User: The target is TfoX N-terminal domain-containing protein, from Methylobacterium.
Target sequence: MRRCPRRETASRKPSVWFEVARRAAATLPGVTEHAGAAGPVFRIGRRRLAWLAEDGVSLVVGIEEDERAMLVAAEPRTFAAAKAAGGRPMVRIHLAYADPGTLARLLAQAALTLTGTGADTMRERCAVTTRDGAD
Starting binder sequence: SIAETIREAERVIRFLRQMVRNIPRDALGLYEKFRARMEREGGTPEQMREFRRALRRYYRRIYRELMRAIRELEEVRRELREMLRRQ

Here is the predicted structure of the unmutated complex.
Amino acid sequence: MRRCPRRETASRKPSVWFEVARRAAATLPGVTEHAGAAGPVFRIGRRRLAWLAEDGVSLVVGIEEDERAMLVAAEPRTFAAAKAAGGRPMVRIHLAYADPGTLARLLAQAALTLTGTGADTMRERCAVTTRDGAD
Amino acid sequence: SIAETIREAERVIRFLRQMVRNIPRDALGLYEKFRARMEREGGTPEQMREFRRALRRYYRRIYRELMRAIRELEEVRRELREMLRRQ
């Protein structure tokens, strides 16, 4: 009996490298993980921060054009241009080759570009709590 | 809660500070990868000079952005600590 279910096991264990991305994203305020059509998506509020590519081994993240060019020039196996999304240039990051520190920095930079540090959200959340007298 | 939000800010500050501390290593690492690629592929001294200039501009900007973010969160943390103290 040929086992297609073995592929199911492989599907449920995406690369250990995605866990590195998950940990980096977890340090960013307001970031949540969701299931998307092609795999996990990281969001900040209603905006997509980053997502797993259809190949199951790459992360797609917003980036400035100049930064992307430099990264691709230095490490073409790791970084490639990806289709623009939401009017923003995107980079595809092969998770097996990416340095974890670089991945974390790129995620943090993308988050800062989208929403800033979350400072205003932190202030507002606590101001509402104080105003309501609950806490 | 306010206390939980303070801890969240502290986690992000610690993370960003580590990213700043890693800049020299990260910049050197990227430079060496490009240099190795150029040596393999017959790159020119001009290509090396242009990459070095781009690298310097990139990490200078990254440093400034990270430091600004850290200072902003430190101010938030101070504000939240004062808020908690008043309760």
Everything here, structures and verdicts on binding alike, is inferred by computation, and nothing was measured. The starting design is the first reference. The opening round pairs p.Lys33Arg in helix 1 with p.Leu55Met in helix 2. How does it fare?

Expert: The pair is predicted to be neutral, so the reference stays as it is. Lys33 lies against the target's Glu75 and forms a salt bridge with it, and Arg33 does the same. Met55 keeps Leu55's contact with target Met70. The likely reason is that each substitution preserves the character of the side chain: positive at 33, hydrophobic at 55.

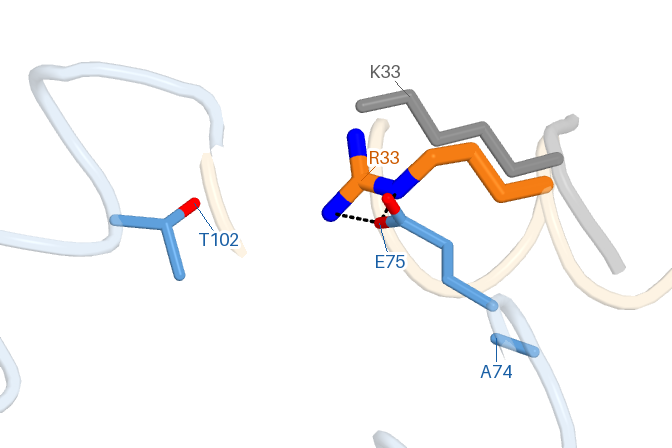
Close-up of p.Lys33Arg near target residues Glu75 and Thr102, with the old side chain in gray, the new one in orange and the target's residues in blue. The close-ups each come from a single predicted structure, whose polar contacts are dashed; some don't hold up in repeat predictions, and the text doesn't count them.

User: Next, p.Leu30Tyr in helix 1 comes with p.Leu73His in helix 2. What does the calculation say?

Expert: It disfavors the pair, and the reference is unchanged. Leu30 sits among the target's Met70, Leu71, Ala74 and Glu75. Tyr30 keeps only Leu71 from that group, adding Thr102 and a hydrogen bond to Arg105. His73 holds on to Met122 but swaps Thr117 for Ala119, while binder Glu72 loses its hydrogen bond to Thr117. Lost hydrophobic contact around Met70 may be part of the cost, though the round can't separate the two substitutions.

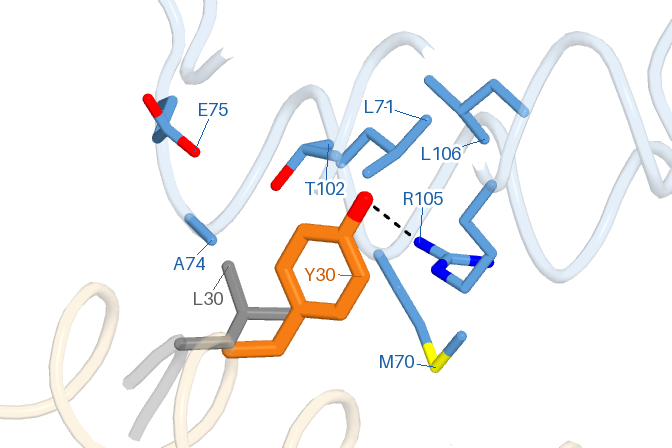
Close-up of p.Leu30Tyr near target residues Met70, Leu71, Ala74 and Arg105.

User: Suppose tyrosine goes in at two places, p.Thr5Tyr in helix 1 and p.Leu73Tyr in helix 2?

Expert: That round is predicted to be tolerated, with no real change, and it isn't carried forward. Thr5 touches the target's Met122 and Cys126 and hydrogen-bonds to Arg125. Tyr5 gives up that bond and Met122, but lies against Arg125 and Cys126. Tyr73 reaches Gly118, Ala119 and Met122, and its side chain hydrogen-bonds to the backbone of Ala119. These gains may offset the losses, which include Ile2's contact with Cys126.

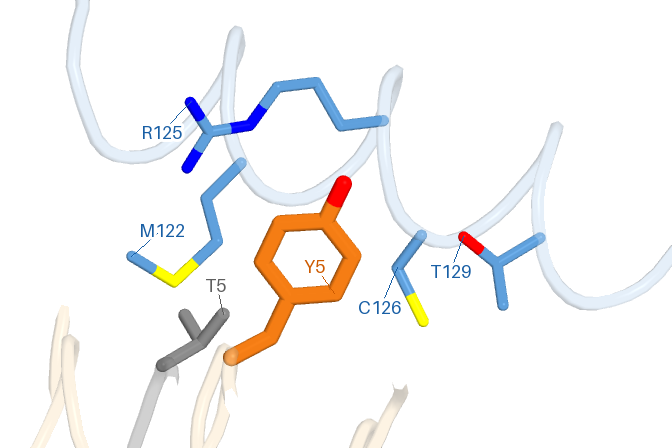
Close-up of p.Thr5Tyr near target residues Met122, Arg125 and Cys126.

User: The following round has three substitutions: p.Glu8Gly in helix 1, with p.Phe51Leu and p.Glu79Lys in helix 2. What happens?

Expert: Together they are predicted to be strongly deleterious, so the reference stands. In it, Glu8 pairs with target Arg125, Glu79 pairs with target Arg123, and Phe51 covers Met70 and Ala74. With all three changed, the model no longer places the binder reliably, so the new contacts can't be read. One plausible factor is charge: Lys79 would bring a positive group towards Arg123, where a negative one had been.

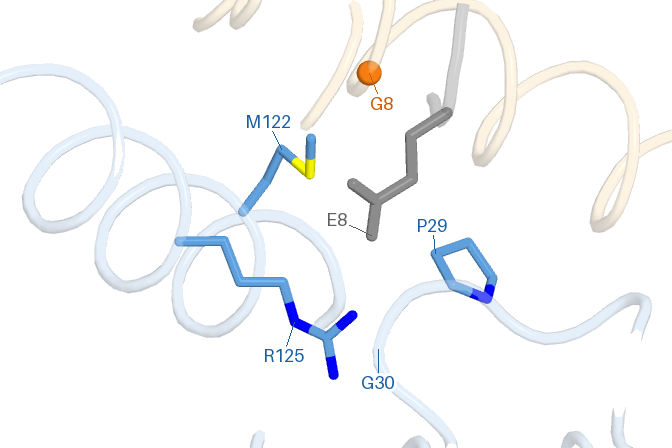
Close-up of p.Glu8Gly near target residues Met122 and Arg125.

User: What about p.Phe51Met with p.Tyr58His, both in helix 2?

Expert: This round is predicted to be beneficial, and both substitutions enter the reference. The contacts don't readily explain it. Met51 has no lasting contact with the target, whereas Phe51 met Met70 and Ala74. His58 stays against Glu67 and Met70 but lacks Tyr58's hydrogen bond to Arg105. Elsewhere, Met19 gains target Ala104 and Glu72 gains contact with Thr117, both modest changes.

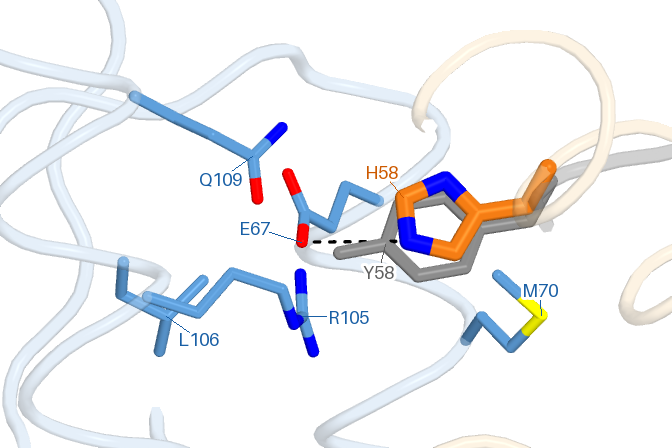
Close-up of p.Tyr58His near target residues Glu67, Met70 and Arg105.

User: From that new reference, helix 2 takes p.Leu73Trp and p.Val76Gln. Does the prediction move?

Expert: It drops sharply: the pair is predicted to be highly damaging and is not kept. Leu73 had rested on the target's Thr117 and Met122, and Val76 on Ala119, Met122 and Arg123. Neither replacement holds a stable contact, and Ile2, Thr5 and Glu8 in helix 1 lose contacts too. A polar Gln is probably a poor stand-in for Val beside Ala119 and Met122, but Trp73's share of the damage is unknown.

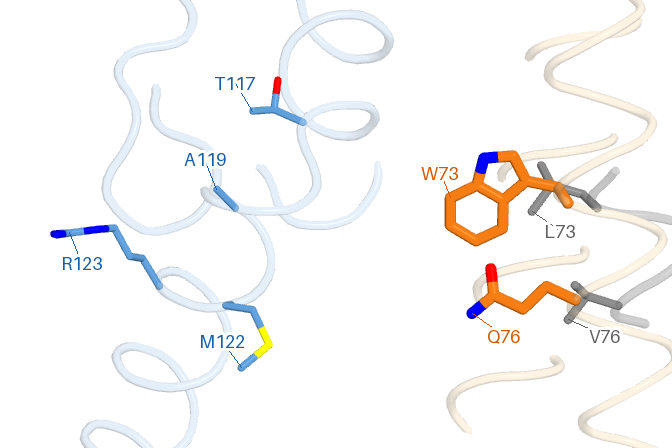
Close-up of p.Leu73Trp and p.Val76Gln near target residues Thr117, Ala119, Met122 and Arg123.

User: Another helix 2 round combines p.Leu66Val, p.Glu72Pro and p.Glu75Gly. How is it judged?

Expert: It is predicted to be deleterious, leaving the reference alone. Glu72 hydrogen-bonds to the target's Thr117, and Pro72 can't replace that bond, lying only near Ala119 and Arg123. Positions 66 and 75 make slight contact before and after, with Leu112 and Arg123 respectively. Proline inside a helix tends to disrupt it, which is a reasonable suspicion here, though the three changes were not tested apart.

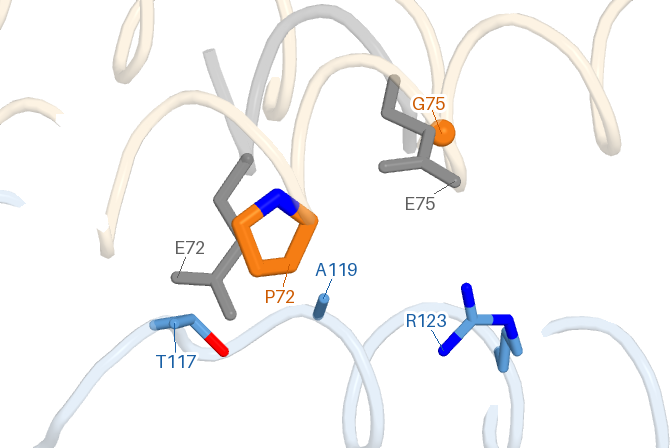
Close-up of p.Glu72Pro and p.Glu75Gly near target residues Thr117, Ala119 and Arg123.

User: Helix 1 now gets p.Leu16Gln and p.Arg37Lys. Is that acceptable?

Expert: No, the calculation strongly disfavors it, and the reference remains. Arg37's side chain hydrogen-bonds to the backbone of target Ala73 and also rests against Ala73 and Pro76. Lys37 keeps the positive charge but only the Ala73 contact. Residue 16 is merely close to target Leu112 in both versions. Losing the Arg37 hydrogen bond may matter, yet placing a polar Gln at 16 could also contribute.

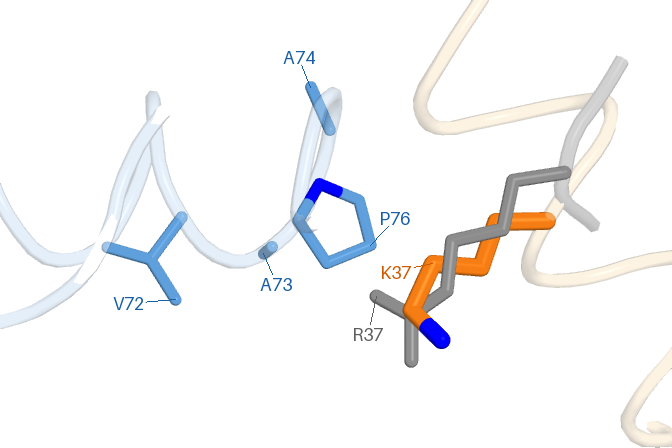
Close-up of p.Arg37Lys near target residues Ala73, Ala74 and Pro76.

User: p.Lys33Arg returns, this time with p.Thr5Met, also in helix 1. What is the verdict?

Expert: The round is predicted to be deleterious, so neither substitution is adopted. Arg33 looks well placed, with a salt bridge to the target's Glu75 and a hydrogen bond to Thr102. Met5 keeps only Arg125, losing Met122, Cys126 and Thr5's hydrogen bond, and Glu8 no longer pairs with Arg125. Since p.Lys33Arg sat in a neutral round earlier, suspicion leans towards Met5, but this pairing doesn't prove it.

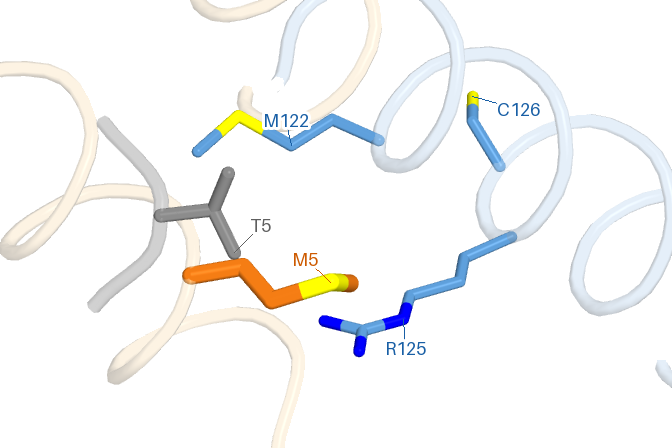
Close-up of p.Thr5Met near target residues Met122, Arg125 and Cys126.

User: Now p.Val12Gln in helix 1 joins p.Met51Phe and p.Tyr59Arg in helix 2. Where does this land?

Expert: The trio is predicted to be advantageous and becomes part of the reference. Phe51 is back and again meets target Met70. Gln12 gives up Val12's contact with Pro29 and lies loosely near Thr117 and Met122, while Arg59 lacks Tyr59's hydrogen bond to Arg105. Restored hydrophobic contact at Met70 may help, but several contacts are lost elsewhere, so the listed contacts don't fully account for the gain.

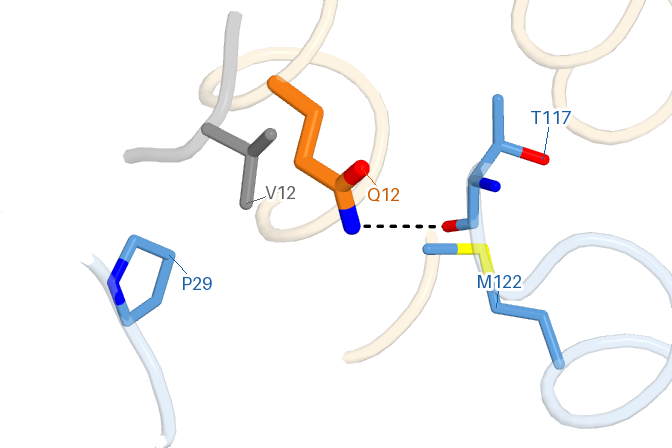
Close-up of p.Val12Gln near target residues Pro29, Thr117 and Met122.

User: Against the updated reference, the next round holds p.Ala9Arg and p.Phe34Leu in helix 1 and p.Ala69Gly in helix 2. What changes?

Expert: Very little in the verdict: it is predicted to be neutral, and the reference holds. The binder does shift on the target, however. Arg9 trades Ala9's contact with Met122 for Cys126, where its side chain hydrogen-bonds to the backbone. Leu34 still covers Ala73 and Ala74 and adds Met70, and Gly69 stays only loosely near Leu112. Ile2 and Thr5 lose contacts, so gains and losses may roughly cancel.

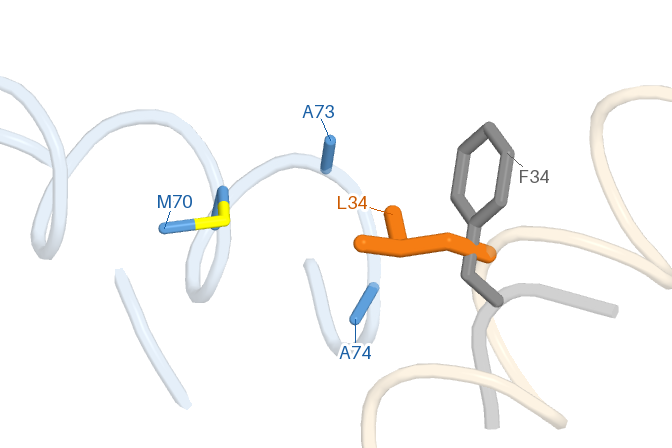
Close-up of p.Phe34Leu near target residues Met70, Ala73 and Ala74.

User: Can the reference take p.Glu8Leu in helix 1 together with p.Leu80Phe in helix 2?

Expert: It can, in that the round is predicted to be tolerated, but it brings no improvement and isn't carried forward. Leu8 keeps Glu8's contact with the target's Met122 while losing the salt bridge to Arg125. Phe80 stays on Cys126 and adds Arg123. That extra hydrophobic surface may compensate for the missing charge pair and for contacts lost at Ile2, Thr5 and Ala9.

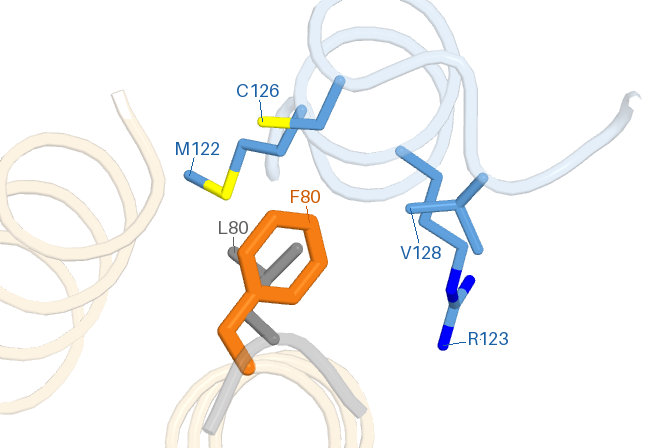
Close-up of p.Leu80Phe near target residues Met122, Arg123 and Cys126.

User: p.Ile2Thr and p.Lys33Arg in helix 1 are then combined with p.Phe51Gln in helix 2. How does that go?

Expert: Badly: the calculation strongly disfavors the round, and the reference is kept. Thr2 still touches the target's Cys126, and Arg33 still pairs with Glu75. The visible difference is at 51, where Phe sits firmly against Met70 and Gln only hovers near Met70, Ala73 and Ala74. A polar side chain probably suits that hydrophobic surface poorly, although a contribution from Thr2 can't be excluded.

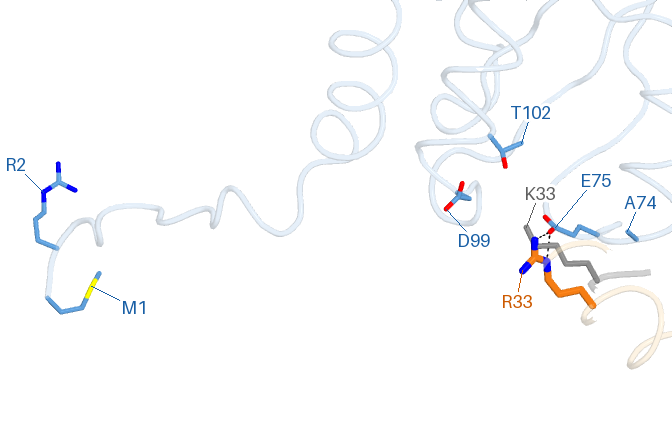
Close-up of p.Lys33Arg near target residues Glu75, Asp99 and Thr102.

User: Consider p.Lys33Ala in helix 1 with p.His58Trp in helix 2.

Expert: The prediction calls this neutral, so the reference doesn't change. Ala33 loses the salt bridge to target Glu75 but still touches it, along with Ala74. Trp58 keeps His58's contacts with Glu67 and Met70, then adds Arg105 and a hydrogen bond to Glu67. The larger aromatic side chain may make up for the lost charge pair.

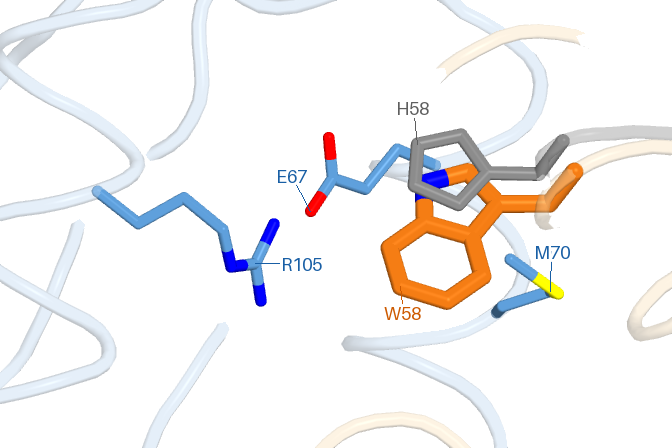
Close-up of p.His58Trp near target residues Glu67, Met70 and Arg105.

User: Two isoleucines come next in helix 2: p.Phe51Ile and p.Ala69Ile. Are they predicted to suit the target?

Expert: No, the pair is predicted to be severely damaging, and the reference survives intact. Ile69 actually gains, touching Thr117 as well as the target's Leu112. Ile51, by contrast, loses Phe51's hold on Met70. Ile is hydrophobic too, so its smaller size may be the problem. Still, Met51 also lacked steady contact in a favored round, so that loss can't be the whole story.

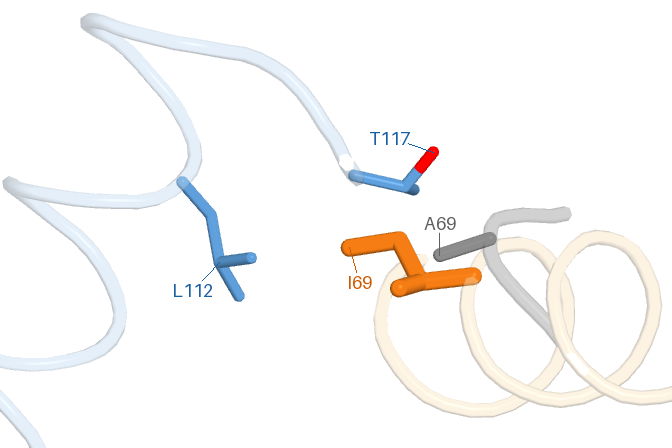
Close-up of p.Ala69Ile near target residues Leu112 and Thr117.

User: What do p.Gln12Phe in helix 1 and p.Glu72Asp in helix 2 do?

Expert: They leave the prediction about where it was, a neutral result, and the reference continues unchanged. Phe12 makes far more contact than Gln12, reaching the target's Leu28, Pro29, Leu112 and Thr117. Asp72 keeps Glu72's negative charge and its hydrogen bond to Thr117. Against this, Asp26 loses a salt bridge with Arg105 and Leu30 loses Met70, which may cancel Phe12's added contact.

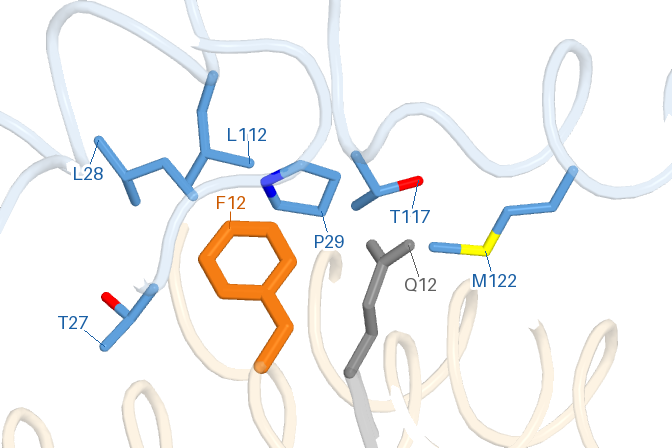
Close-up of p.Gln12Phe near target residues Leu28, Pro29, Leu112 and Thr117.

User: Helix 2 then receives p.Ala54Gln and p.His58Asn. Better, worse or level?

Expert: Better: the pair is predicted to be beneficial, and both substitutions join the reference. Their own contacts look the same as before, with residue 54 on the target's Met70 and residue 58 on Glu67 and Met70. In helix 1, Phe15 gains Thr27 and Met19 gains Ala104 and Arg105, while Asp26 gives up its salt bridge with Arg105. The contacts alone don't show why this scores as an improvement.

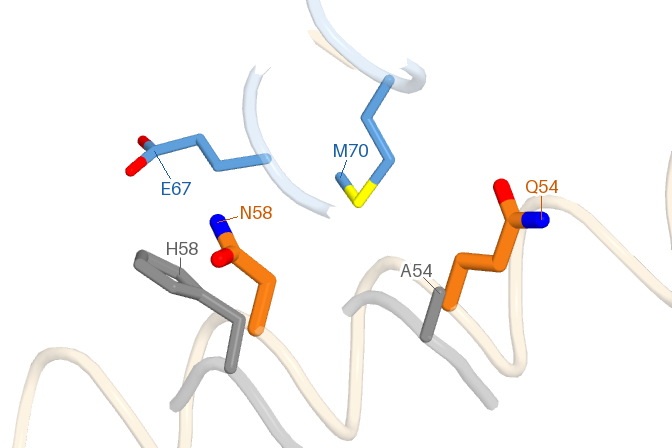
Close-up of p.Ala54Gln and p.His58Asn near target residues Glu67 and Met70.

User: With Asn58 in place, try p.Glu8Ser in helix 1 and p.Asn58Asp in helix 2.

Expert: That is predicted to be tolerated without benefit, so Glu8 and Asn58 stay. Ser8 loses the salt bridge to target Arg125 and is only loosely near Met122. Asp58 still lies against Glu67 and Met70, but now sets a negative charge close to Glu67's own. Such repulsion would be expected to cost something, yet the overall prediction barely registers it.

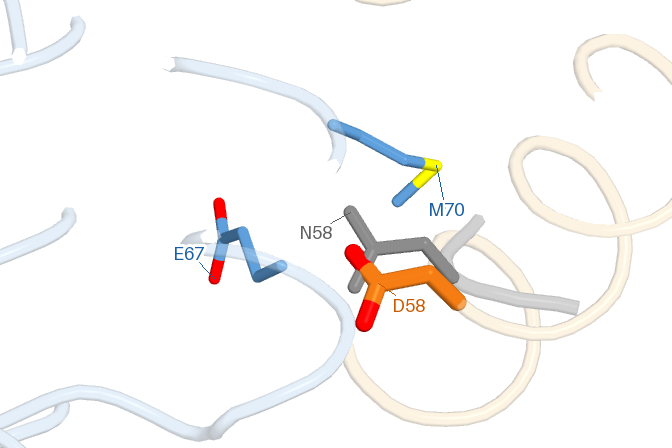
Close-up of p.Asn58Asp near target residues Glu67 and Met70.

User: And p.Ala9Lys in helix 1 with p.Ile62Val in helix 2?

Expert: Neutral again by prediction, and the reference is retained. Val62 keeps Ile62's contacts with the target's Arg105 and Gln109, as expected for a similar hydrophobic side chain. Lys9 finds no stable partner, whereas Ala9 touched Met122. The binder shifts as well: Ile2 and Thr5 lose contacts near Cys126, while Asn58 gains a hydrogen bond to Glu67.

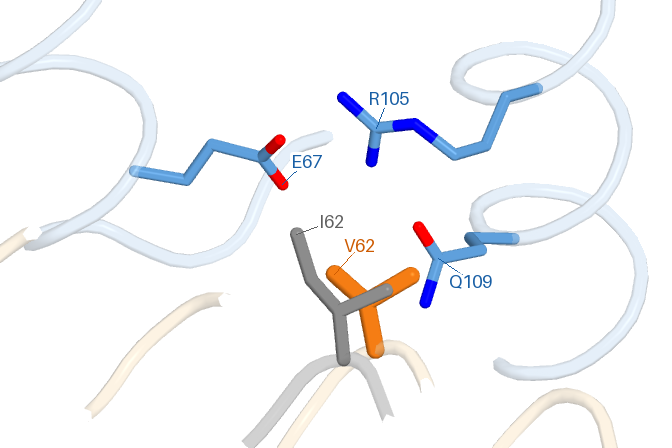
Close-up of p.Ile62Val near target residues Arg105 and Gln109.

User: Which design is the overall best, and how does it differ from the start?

Expert: It is the reference set by the p.Ala54Gln and p.His58Asn round, predicted to be far better than the starting design. Relative to the start it carries p.Val12Gln, p.Ala54Gln, p.Tyr58Asn and p.Tyr59Arg; position 51 has returned to Phe.
Final binder sequence: SIAETIREAERQIRFLRQMVRNIPRDALGLYEKFRARMEREGGTPEQMREFRRQLRRNRRRIYRELMRAIRELEEVRRELREMLRRQ

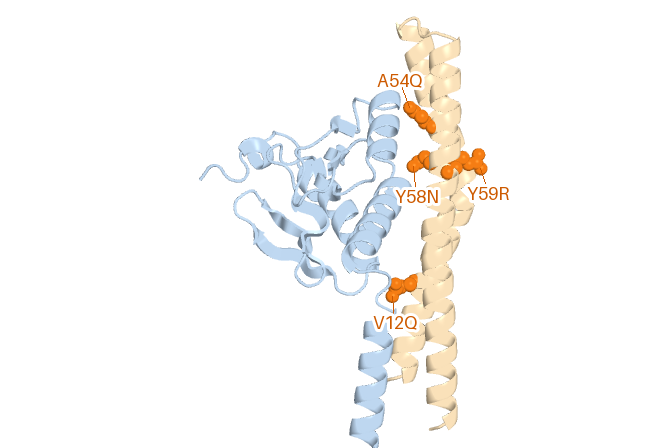
The whole final complex, with the target in pale blue, the binder in pale orange and the side chains that differ from the start as orange spheres.

User: What, then, does this target want from a binder?

Expert: The predictions favor two helices that cover a hydrophobic surface and match the charges around it. Around the target's Met70, Leu71, Ala73 and Ala74, they favor hydrophobic side chains at binder positions 30, 34, 51 and 55. Leu30 and Phe51 look the most sensitive: Tyr30 appeared in a disfavored round, and Leu51, Gln51 and Ile51 each in a strongly disfavored one. Met51 is the exception, and every one of these changes had company.

Around Thr117, Ala119, Met122 and Cys126, the predictions favor Leu73, Val76 and a hydrophobic residue at 80. Tyr73 and Phe80 are tolerated, whereas His73, Trp73 and Gln76 belong to losing rounds. Thr5 also serves well here; Tyr5 is tolerated, but Met5 is suspect.

For charge, Glu79 faces target Arg123, and a Lys there is best avoided. Arg37 is worth keeping for its hydrogen bond to the backbone of Ala73. Glu72 or Asp72 can hydrogen-bond to Thr117, while proline is a poor choice at that position. The salt bridges from Glu8 to Arg125 and from Lys33 to Glu75 seem helpful but not essential, since rounds without them came out neutral.

Other positions are more forgiving. Gln12, Gln54, Asn58 and Arg59 all arrived in favored rounds, so polar side chains are welcome there, though none was tested alone. Position 58 also tolerates Trp and Asp. The broad lesson is to protect the hydrophobic contacts first, keep charges complementary, and not assume that more contacts mean a better prediction.